# Tuning a nanobody against a Klebsiella helix-turn-helix regulator

Target, a Klebsiella helix-turn-helix transcriptional regulator (possibly one domain of it): MNIKPSGELGKKLKSIRVSEGISQSVLSDLTGISISTIKKYESGIIEPGGVTLRRFTTHQSFKKYTLWLMSDETSEAAGQVAPRLNFDEGDTNEH

Starting nanobody (VHH): QVQLVESGGGPVEAGGSLRLSCAASGRGSGRLLRAWFRQAPGKEREFLSVLSVSDGRTSIADSVKGRFTMSRDPAKITVYLQMNGLKPEDTAVYYCAATPGVYGGSYGAAEYYDDWGQGTQVTVSS

This is the structural model for those sequences.
Amino acid sequence: MNIKPSGELGKKLKSIRVSEGISQSVLSDLTGISISTIKKYESGIIEPGGVTLRRFTTHQSFKKYTLWLMSDETSEAAGQVAPRLNFDEGDTNEH
Amino acid sequence: QVQLVESGGGPVEAGGSLRLSCAASGRGSGRLLRAWFRQAPGKEREFLSVLSVSDGRTSIADSVKGRFTMSRDPAKITVYLQMNGLKPEDTAVYYCAATPGVYGGSYGAAEYYDDWGQGTQVTVSS
Repeated sequence: MNIKPSGELGKKLKSIRVSEGISQSVLSDLTGISISTIKKYESGIIEPGGVTLRRFTTHQSFKKYTLWLMSDETSEAAGQVAPRLNFDEGDTNEH
Repeated sequence: QVQLVESGGGPVEAGGSLRLSCAASGRGSGRLLRAWFRQAPGKEREFLSVLSVSDGRTSIADSVKGRFTMSRDPAKITVYLQMNGLKPEDTAVYYCAATPGVYGGSYGAAEYYDDWGQGTQVTVSS
């Protein structure tokens, strides 16, 4: 049985970026992750590791997504939300 | 784990209507993109529709446009496929699918989706 990497975390990181209305270049500046690496995460070529995830979960702009990013849950009481997206904002023409 | 359960299938006469439901449980609320596919005997799975649960926007495959519509409940846990004007060629197993978020590329390809229901049979008699 062949099990492929899901690309699940990359999809979530992309959803966060698009929900915030920022480019991969701006995300690179905010997180210190290279644009090349961001592209690989968002296309599913590689999975983000713990260091990458901490850059999102500790960042003032992205920490509100931490619960959703790590566990698919939200909490209004804790100010923890999921990104607000439609599929058109994440089409194939990425920047 | 996300679990998807389809319901609402069954026999229906040509020209009739059915409403399929797909309930998500577990981490289901965190799957922001939901889709319907179908598979007729001997055929590949066919994309029908996709919905973003964050804002309710949808896209419908040309083959069923005007007859099928996709929607969601306010809690964003259940999605629906309303099927009108059913024809014998609509006979198939209907599957609901989900993925956590958008991810550039083709949302019409089955490989795009991470979670799948078991399917519900729709049989349209003439």

The site combined a helical stretch of the target (E8, K11, K12, S15) with W68, D72 and a later segment running from P83 to F87. The binder's CDR3 lay along the helix, where its D114 formed a salt bridge with target K11. In CDR1, binder R31 paired with target E8 and D72, while L32 rested on target W68 and P83. Binder L33, V50, S59 and Y107 gathered around target F87.

All structures and effects on binding here came from computation, not experiment. Each variant was built on the best design so far, called the template, and compared with it. Numbering is sequential along each chain, with no antibody scheme, and replacements always refer to the binder.

## 1. G30→L and G101→L

G30 in CDR1 hydrogen-bonded through its backbone to target W68, and G101 in CDR3 only grazed target K11 and S15. With both replacements applied, predicted binding went down. No reliable pose emerged, and the starting design remained the template. Glycine allows backbone shapes that leucine disfavors, so either loop may have been strained.

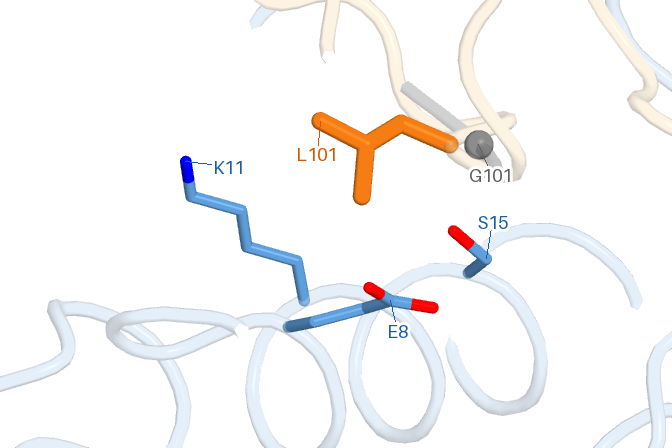
G101→L near target E8, K11 and S15, with the old side chain in gray, the new one in orange and target residues in blue. Each close-up shows one of several predicted models, with close polar atoms joined by dashes; the discussion ignores those that don't recur across predictions.

## 2. L32→M and Y107→H

L32 in CDR1 lay against target W68 and P83, and Y107 in CDR3 against target F87. In the modelled complex, this pair was an affinity-reducing change and was dropped. The binder could not be placed with confidence. A more flexible methionine or a smaller, more polar histidine might cover these nonpolar surfaces less well, though their effects were not separated.

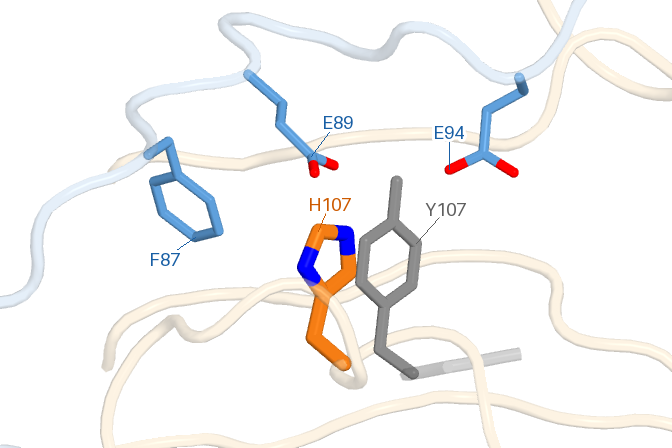
Y107→H with target F87, E89 and E94.

## 3. P100→D and V102→Q

In CDR3, P100 sat against target E8, K11 and K12, while the backbone of V102 hydrogen-bonded to target S15. The variant was predicted to associate less readily than the template and was set aside. Its pose was uncertain. Both replacements made the loop more polar, and the aspartate may have met repulsion from target E8 despite the nearby lysines.

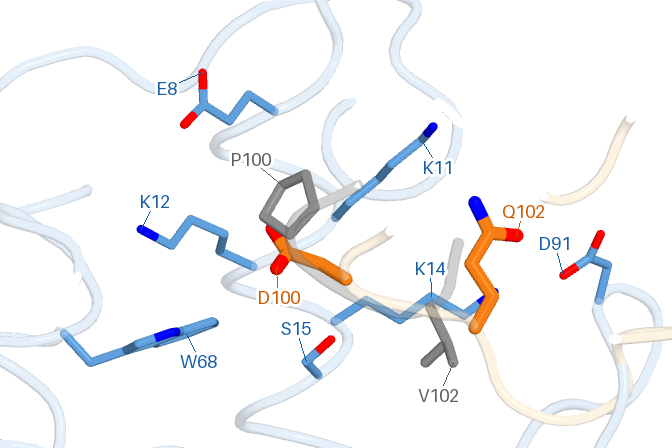
P100→D and V102→Q with target E8, K11, K12 and S15.

## 4. G30→K, Y103→G and Y112→F

G30 had its backbone bond to target W68. In CDR3, Y103 leaned on target K11, and the backbone of Y112 hydrogen-bonded to the same lysine. Here's what the three replacements did: they raised predicted affinity, and the variant became the template.

The pose shifted. K30 now lay against target D72, G103 lightly brushed target K14 and V18, and F112 kept the backbone bond, which needs no tyrosine hydroxyl. Lysine plausibly suited the acidic neighborhood, and losing the ring at 103 may have let CDR3 settle differently. No single replacement could be credited.

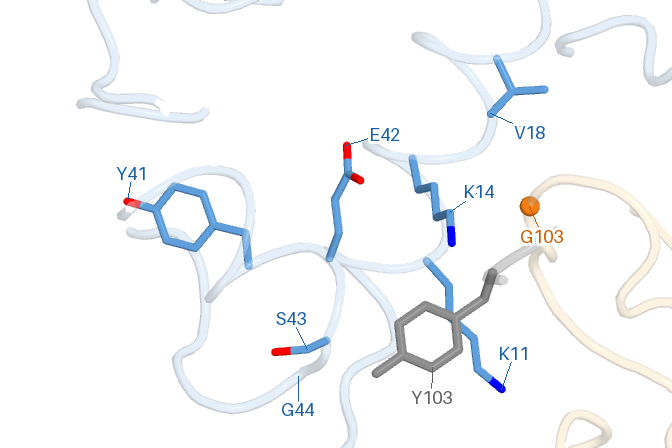
Y103→G with target K11, K14 and V18.

## 5. L32→I, D55→Q and V102→N

In the new template, L32 contacted target W68 and L85, D55 in CDR2 formed a salt bridge with target R84, and V102 still bonded to target S15. When these replacements were applied, predicted binding fell sharply, so none was kept. There was no dependable pose to inspect. Glutamine removed the bridge's negative charge, but altered branching at 32 or polarity at 102 could also have mattered.

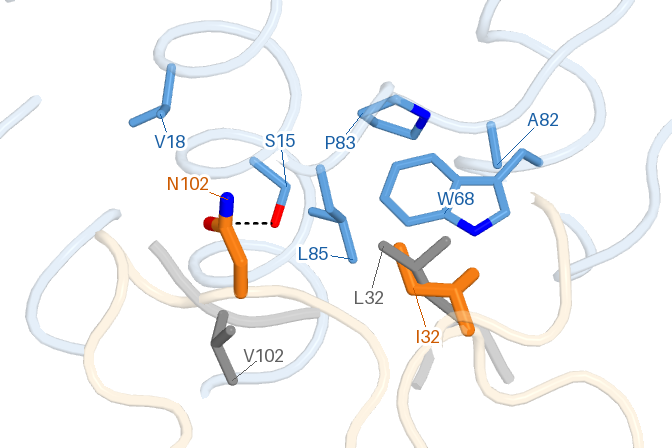
L32→I and V102→N with target S15, V18, W68 and L85.

## 6. V102→L

V102 in CDR3 engaged target S15 through a backbone hydrogen bond. For the modelled complex, this replacement was an affinity-enhancing change, and it was carried forward.

In a shifted pose, L102 kept that bond, added a backbone-to-backbone bond with target K11, and nestled among target K14, S15, V18 and L85. Binder T99 and F112 lost their hydrogen bonds to K11, and P100 left target K12. The longer nonpolar side chain probably reached a patch between the helix and L85 that valine could not fill, outweighing those losses.

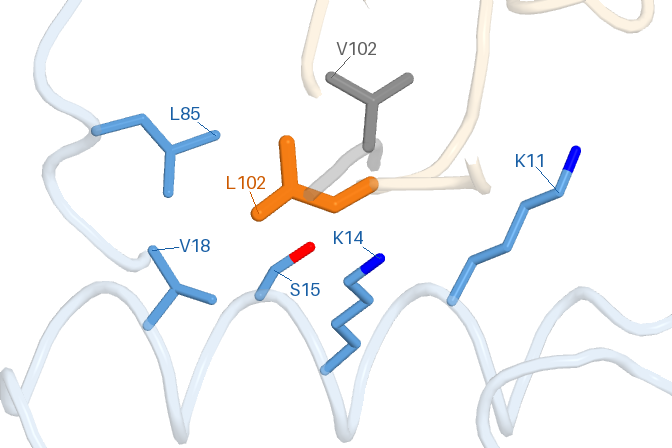
V102→L with target K11, K14, S15, V18 and L85.

## 7. L102→Y, G103→Y and G108→S

All three sat in CDR3: L102 occupied the patch around target V18 and L85, G103 now made a backbone hydrogen bond to target K14, and G108 had no lasting contact. The variant was predicted to associate far less readily, and the template stood.

The pose moved. Y102 retained only the S15 bond and L85 contact, Y103 lay on target K11 and K14 without the backbone bond, and S108 stayed clear. Binder D55 lost target R84, and gains elsewhere, including a bridge from binder R27 to target E8, did not compensate. Adjacent aromatic rings may have been too bulky here.

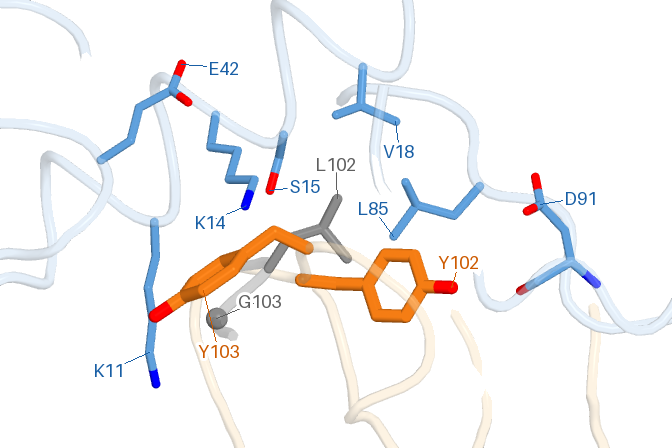
L102→Y and G103→Y with target K11, K14, S15, V18 and L85.

## 8. L32→R and T58→S

L32 rested on target W68 and L85, whereas T58 in CDR2 only skimmed target F87 and D91 to N93. Together, the replacements greatly lowered predicted affinity and were discarded. The model found no convincing placement. A long, charged arginine in a nonpolar contact seemed the likelier cause, although it was not tested alone.

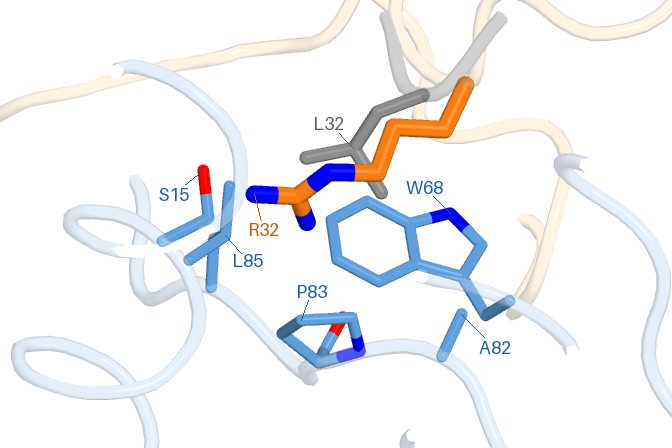
L32→R overlaid on the template's pose, with target W68, P83 and L85.

## 9. D55→L

D55 in CDR2 paired with target R84. With leucine in its place, predicted binding dropped steeply, and the aspartate was retained. The complex had no trustworthy pose. Leucine is similar in size but cannot complement arginine's charge, so this lone replacement suggested that the salt bridge, or aspartate's role in shaping the loop, mattered. That also fitted variant 5.

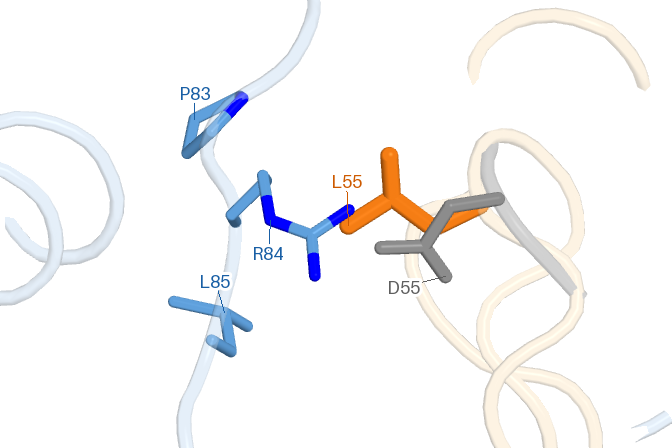
D55→L overlaid on the template's pose, with target P83, R84 and L85.

## 10. G101→D and G103→Y

These CDR3 glycines flanked L102, with G101 barely reaching target K11 and S15, and G103 bonding to target K14. In the prediction, the pair was a strongly affinity-reducing change and went no further. The binding mode was unresolved. Side chains on both sides of the leucine may have crowded the helix or restricted the loop's bend.

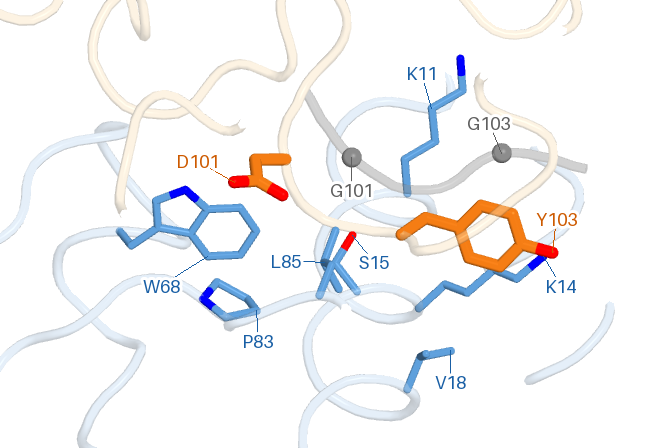
G101→D and G103→Y overlaid on the template's pose, with target K11, K14, S15 and V18.

## 11. L32→R, T58→A and G103→W

L32 covered target W68 and L85, T58 lay loosely near target F87, and G103 held its backbone bond to target K14. This variant was expected to associate much less readily than the template, which stayed in place. No firm pose was obtained. Charge at 32 and bulk at 103 were both plausible causes, each having appeared in other poorly performing combinations.

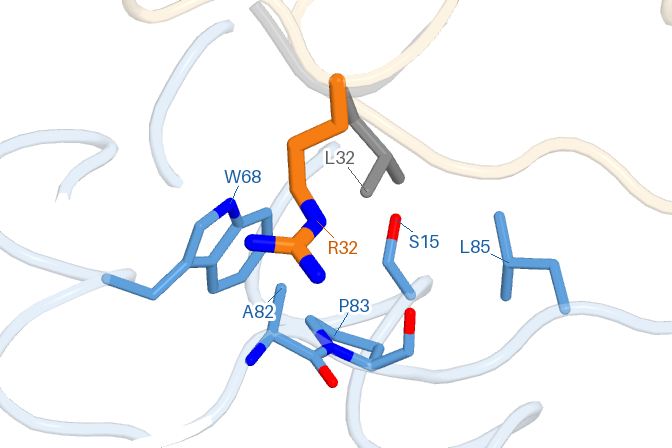
L32→R overlaid on the template's pose, with target W68, P83 and L85.

## 12. L51→F

L51 in CDR2 made only glancing contact with target F87. Phenylalanine here lowered predicted affinity and was not adopted.

F51 was just as peripheral, but binder R57 lost its hydrogen bond to the backbone of target L85. Binder R27 gained salt bridges with target E8 and D72 while approaching the like-charged K12. The effect was probably indirect, perhaps through the larger ring nudging CDR2.

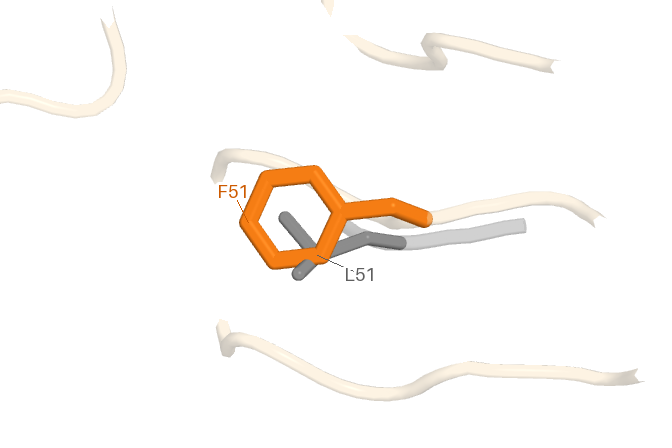
L51→F, with no target residue close enough to be drawn.

## 13. L32→I and P100→D

L32 touched target W68 and L85, and P100 touched target E8 and K11. Once both were replaced, predicted binding went down a long way, leaving the template unchanged. The binder's position was uncertain. Isoleucine branches closer to the backbone and might fit the tryptophan less well, while aspartate gave up proline's rigidity and put negative charge near E8. Either could have been responsible.

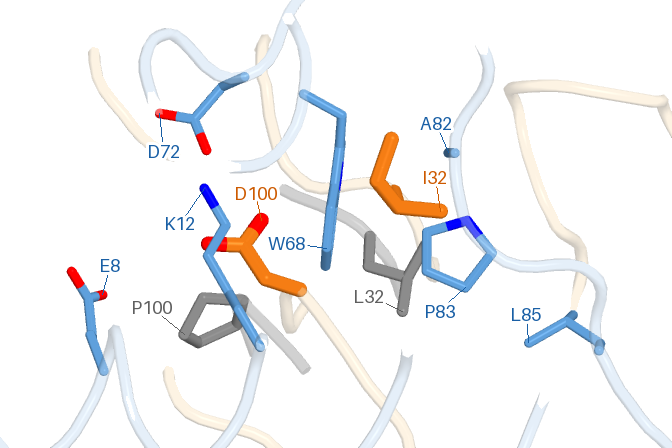
L32→I and P100→D with target E8, K12, W68 and L85.

## 14. L102→D

L102 contacted target K14, S15, V18 and L85, with backbone bonds to K11 and S15. For the computed complex, aspartate was a severely affinity-reducing change, so leucine stayed.

D102 only brushed S15 and L85. Binder P100 regained target K12 and F112 regained its bond to K11, contacts given up in variant 6. Burying a carboxylate is costly, and this result supported the idea that the patch rewarded nonpolar packing despite the surrounding lysines.

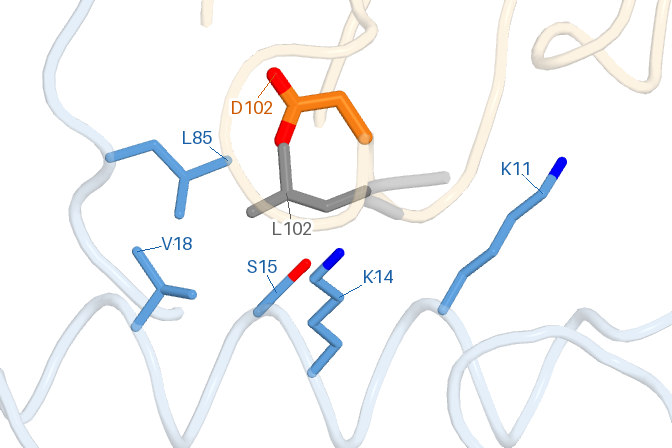
L102→D with target K11, K14, S15, V18 and L85.

## 15. R31→K

R31 in CDR1 formed a salt bridge with target E8. The lysine variant was predicted to associate less readily than the template and was passed over.

K31 had no persistent contact, and the pose shifted. Binder R57 lost its bond to target L85, and L102 its backbone bond to target K11, although T99 and P100 recovered helix contacts. Charge alone apparently was insufficient, and arginine's reach and broad hydrogen-bonding group probably mattered.

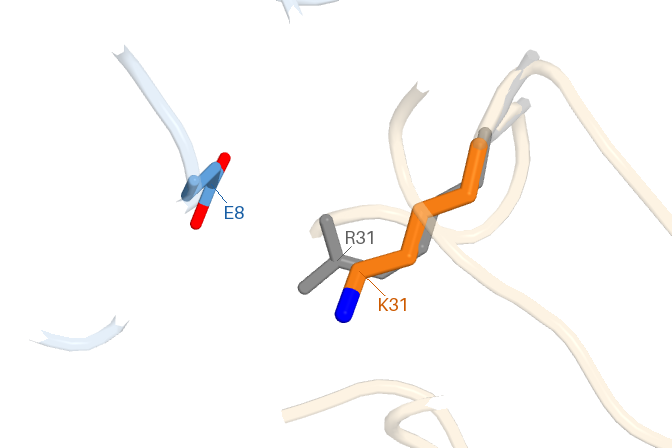
R31→K with target E8.

## 16. R34→M, T99→A and G103→Y

R34 in CDR1 had no regular contact with the target. In CDR3, T99 just reached target K11 and G103 bonded to target K14. The trio cut predicted affinity heavily and was rejected. No credible pose resulted. Tyrosine at 103 was again a suspect, though the other replacements might have disturbed the binder's own loop support.

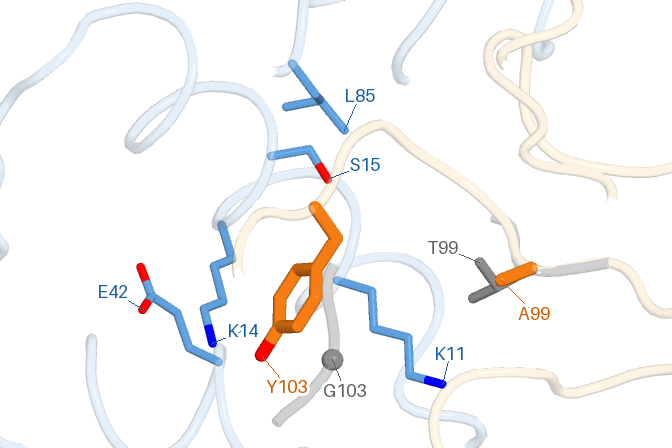
T99→A and G103→Y overlaid on the template's pose, with target K11, K14 and S15.

## 17. P100→V

P100 in CDR3 lay against target E8 and K11. With valine substituted, predicted binding fell substantially, and proline was kept.

V100 touched both residues plus target K12, and binder K30 and T99 picked up contacts. However, in the shifted pose L102 lost its backbone bond to K11 and its packing on S15, and binder D114 approached the like-charged E8. Proline's ring likely held the loop in a shape that seated L102.

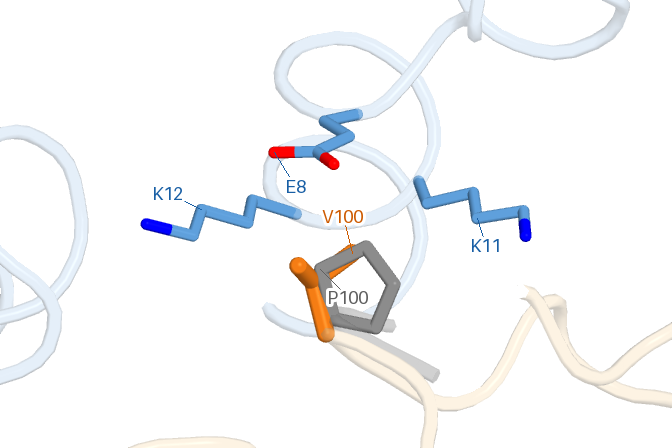
P100→V with target E8, K11 and K12.

## 18. S52→R and S59→Y

Both CDR2 serines bordered target F87, with S52 touching it lightly and S59 sitting against it. In the model, this was a markedly affinity-reducing change, and neither replacement was retained. The pose could not be established. Large side chains may have crowded the space for F87, and the arginine also added positive charge near target R84.

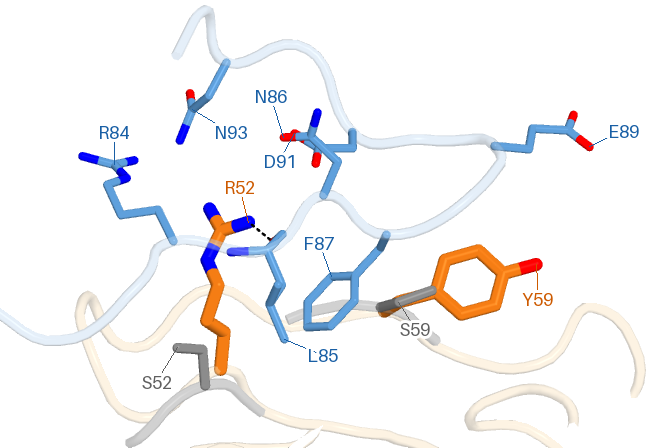
S52→R and S59→Y with target R84, L85, N86 and F87.

## 19. V53→W and G104→T

V53 in CDR2 had no stable target contact, and G104 in CDR3 scarcely reached target K14. The variant was predicted to associate more readily than the template and replaced it. W53 still made no lasting contact, and T104 remained at the edge of K14. The contacts therefore did not explain the gain, nor show which replacement supplied it.

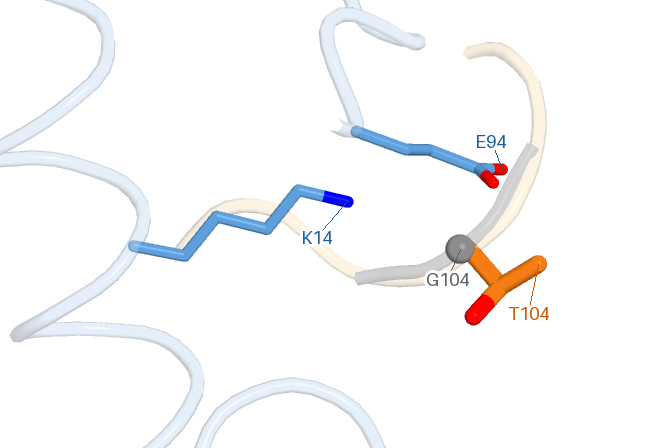
G104→T with target K14 and E94.

## The resulting design

Variant 19 was the best overall, with a confidently modelled interface and far better predicted binding than the start. It carried G30→K, V53→W, V102→L, Y103→G, G104→T and Y112→F.

Final sequence: QVQLVESGGGPVEAGGSLRLSCAASGRGSKRLLRAWFRQAPGKEREFLSVLSWSDGRTSIADSVKGRFTMSRDPAKITVYLQMNGLKPEDTAVYYCAATPGLGTGSYGAAEFYDDWGQGTQVTVSS

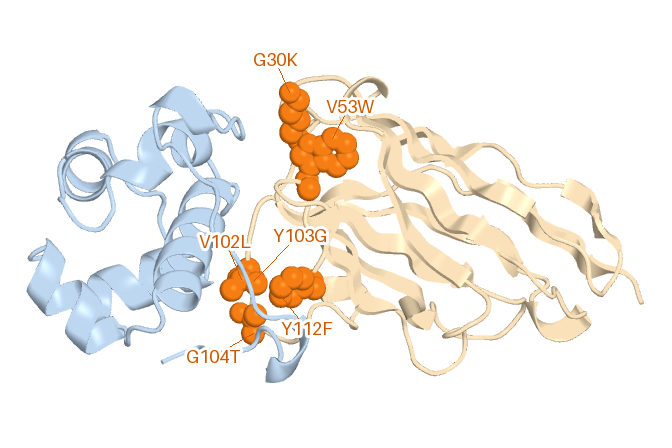
The whole final complex, with the target in pale blue, the binder in pale orange and side chains that differ from the start as orange spheres.

## What this target wants from a binder

Along the target helix, the predictions favored a mid-sized nonpolar side chain at binder position 102. Leucine reached target V18 and L85 while its backbone bonded to K11 and S15. Proline at 100 was preferred, and glycines at 101 and 103 accompanied the best designs, though neither was tested alone.

The modelled interface also favored matched charges: binder R31 with target E8, D55 with R84, D114 with K11, and K30 with E73 in the final pose. Single replacements supported R31 and D55 most directly. Binder L32 covered target W68, while L33, V50, Y107 and the small serines at 52 and 59 surrounded target F87. Beside them, binder R57 bonded to the backbone of target L85.

The predictions argued against aspartate at 102, valine at 100, lysine at 31, leucine at 55 and phenylalanine at 51. With less certainty, since these came in combinations, they also disfavored replacing L32, putting an aromatic ring at 103, or enlarging the serines beside target F87.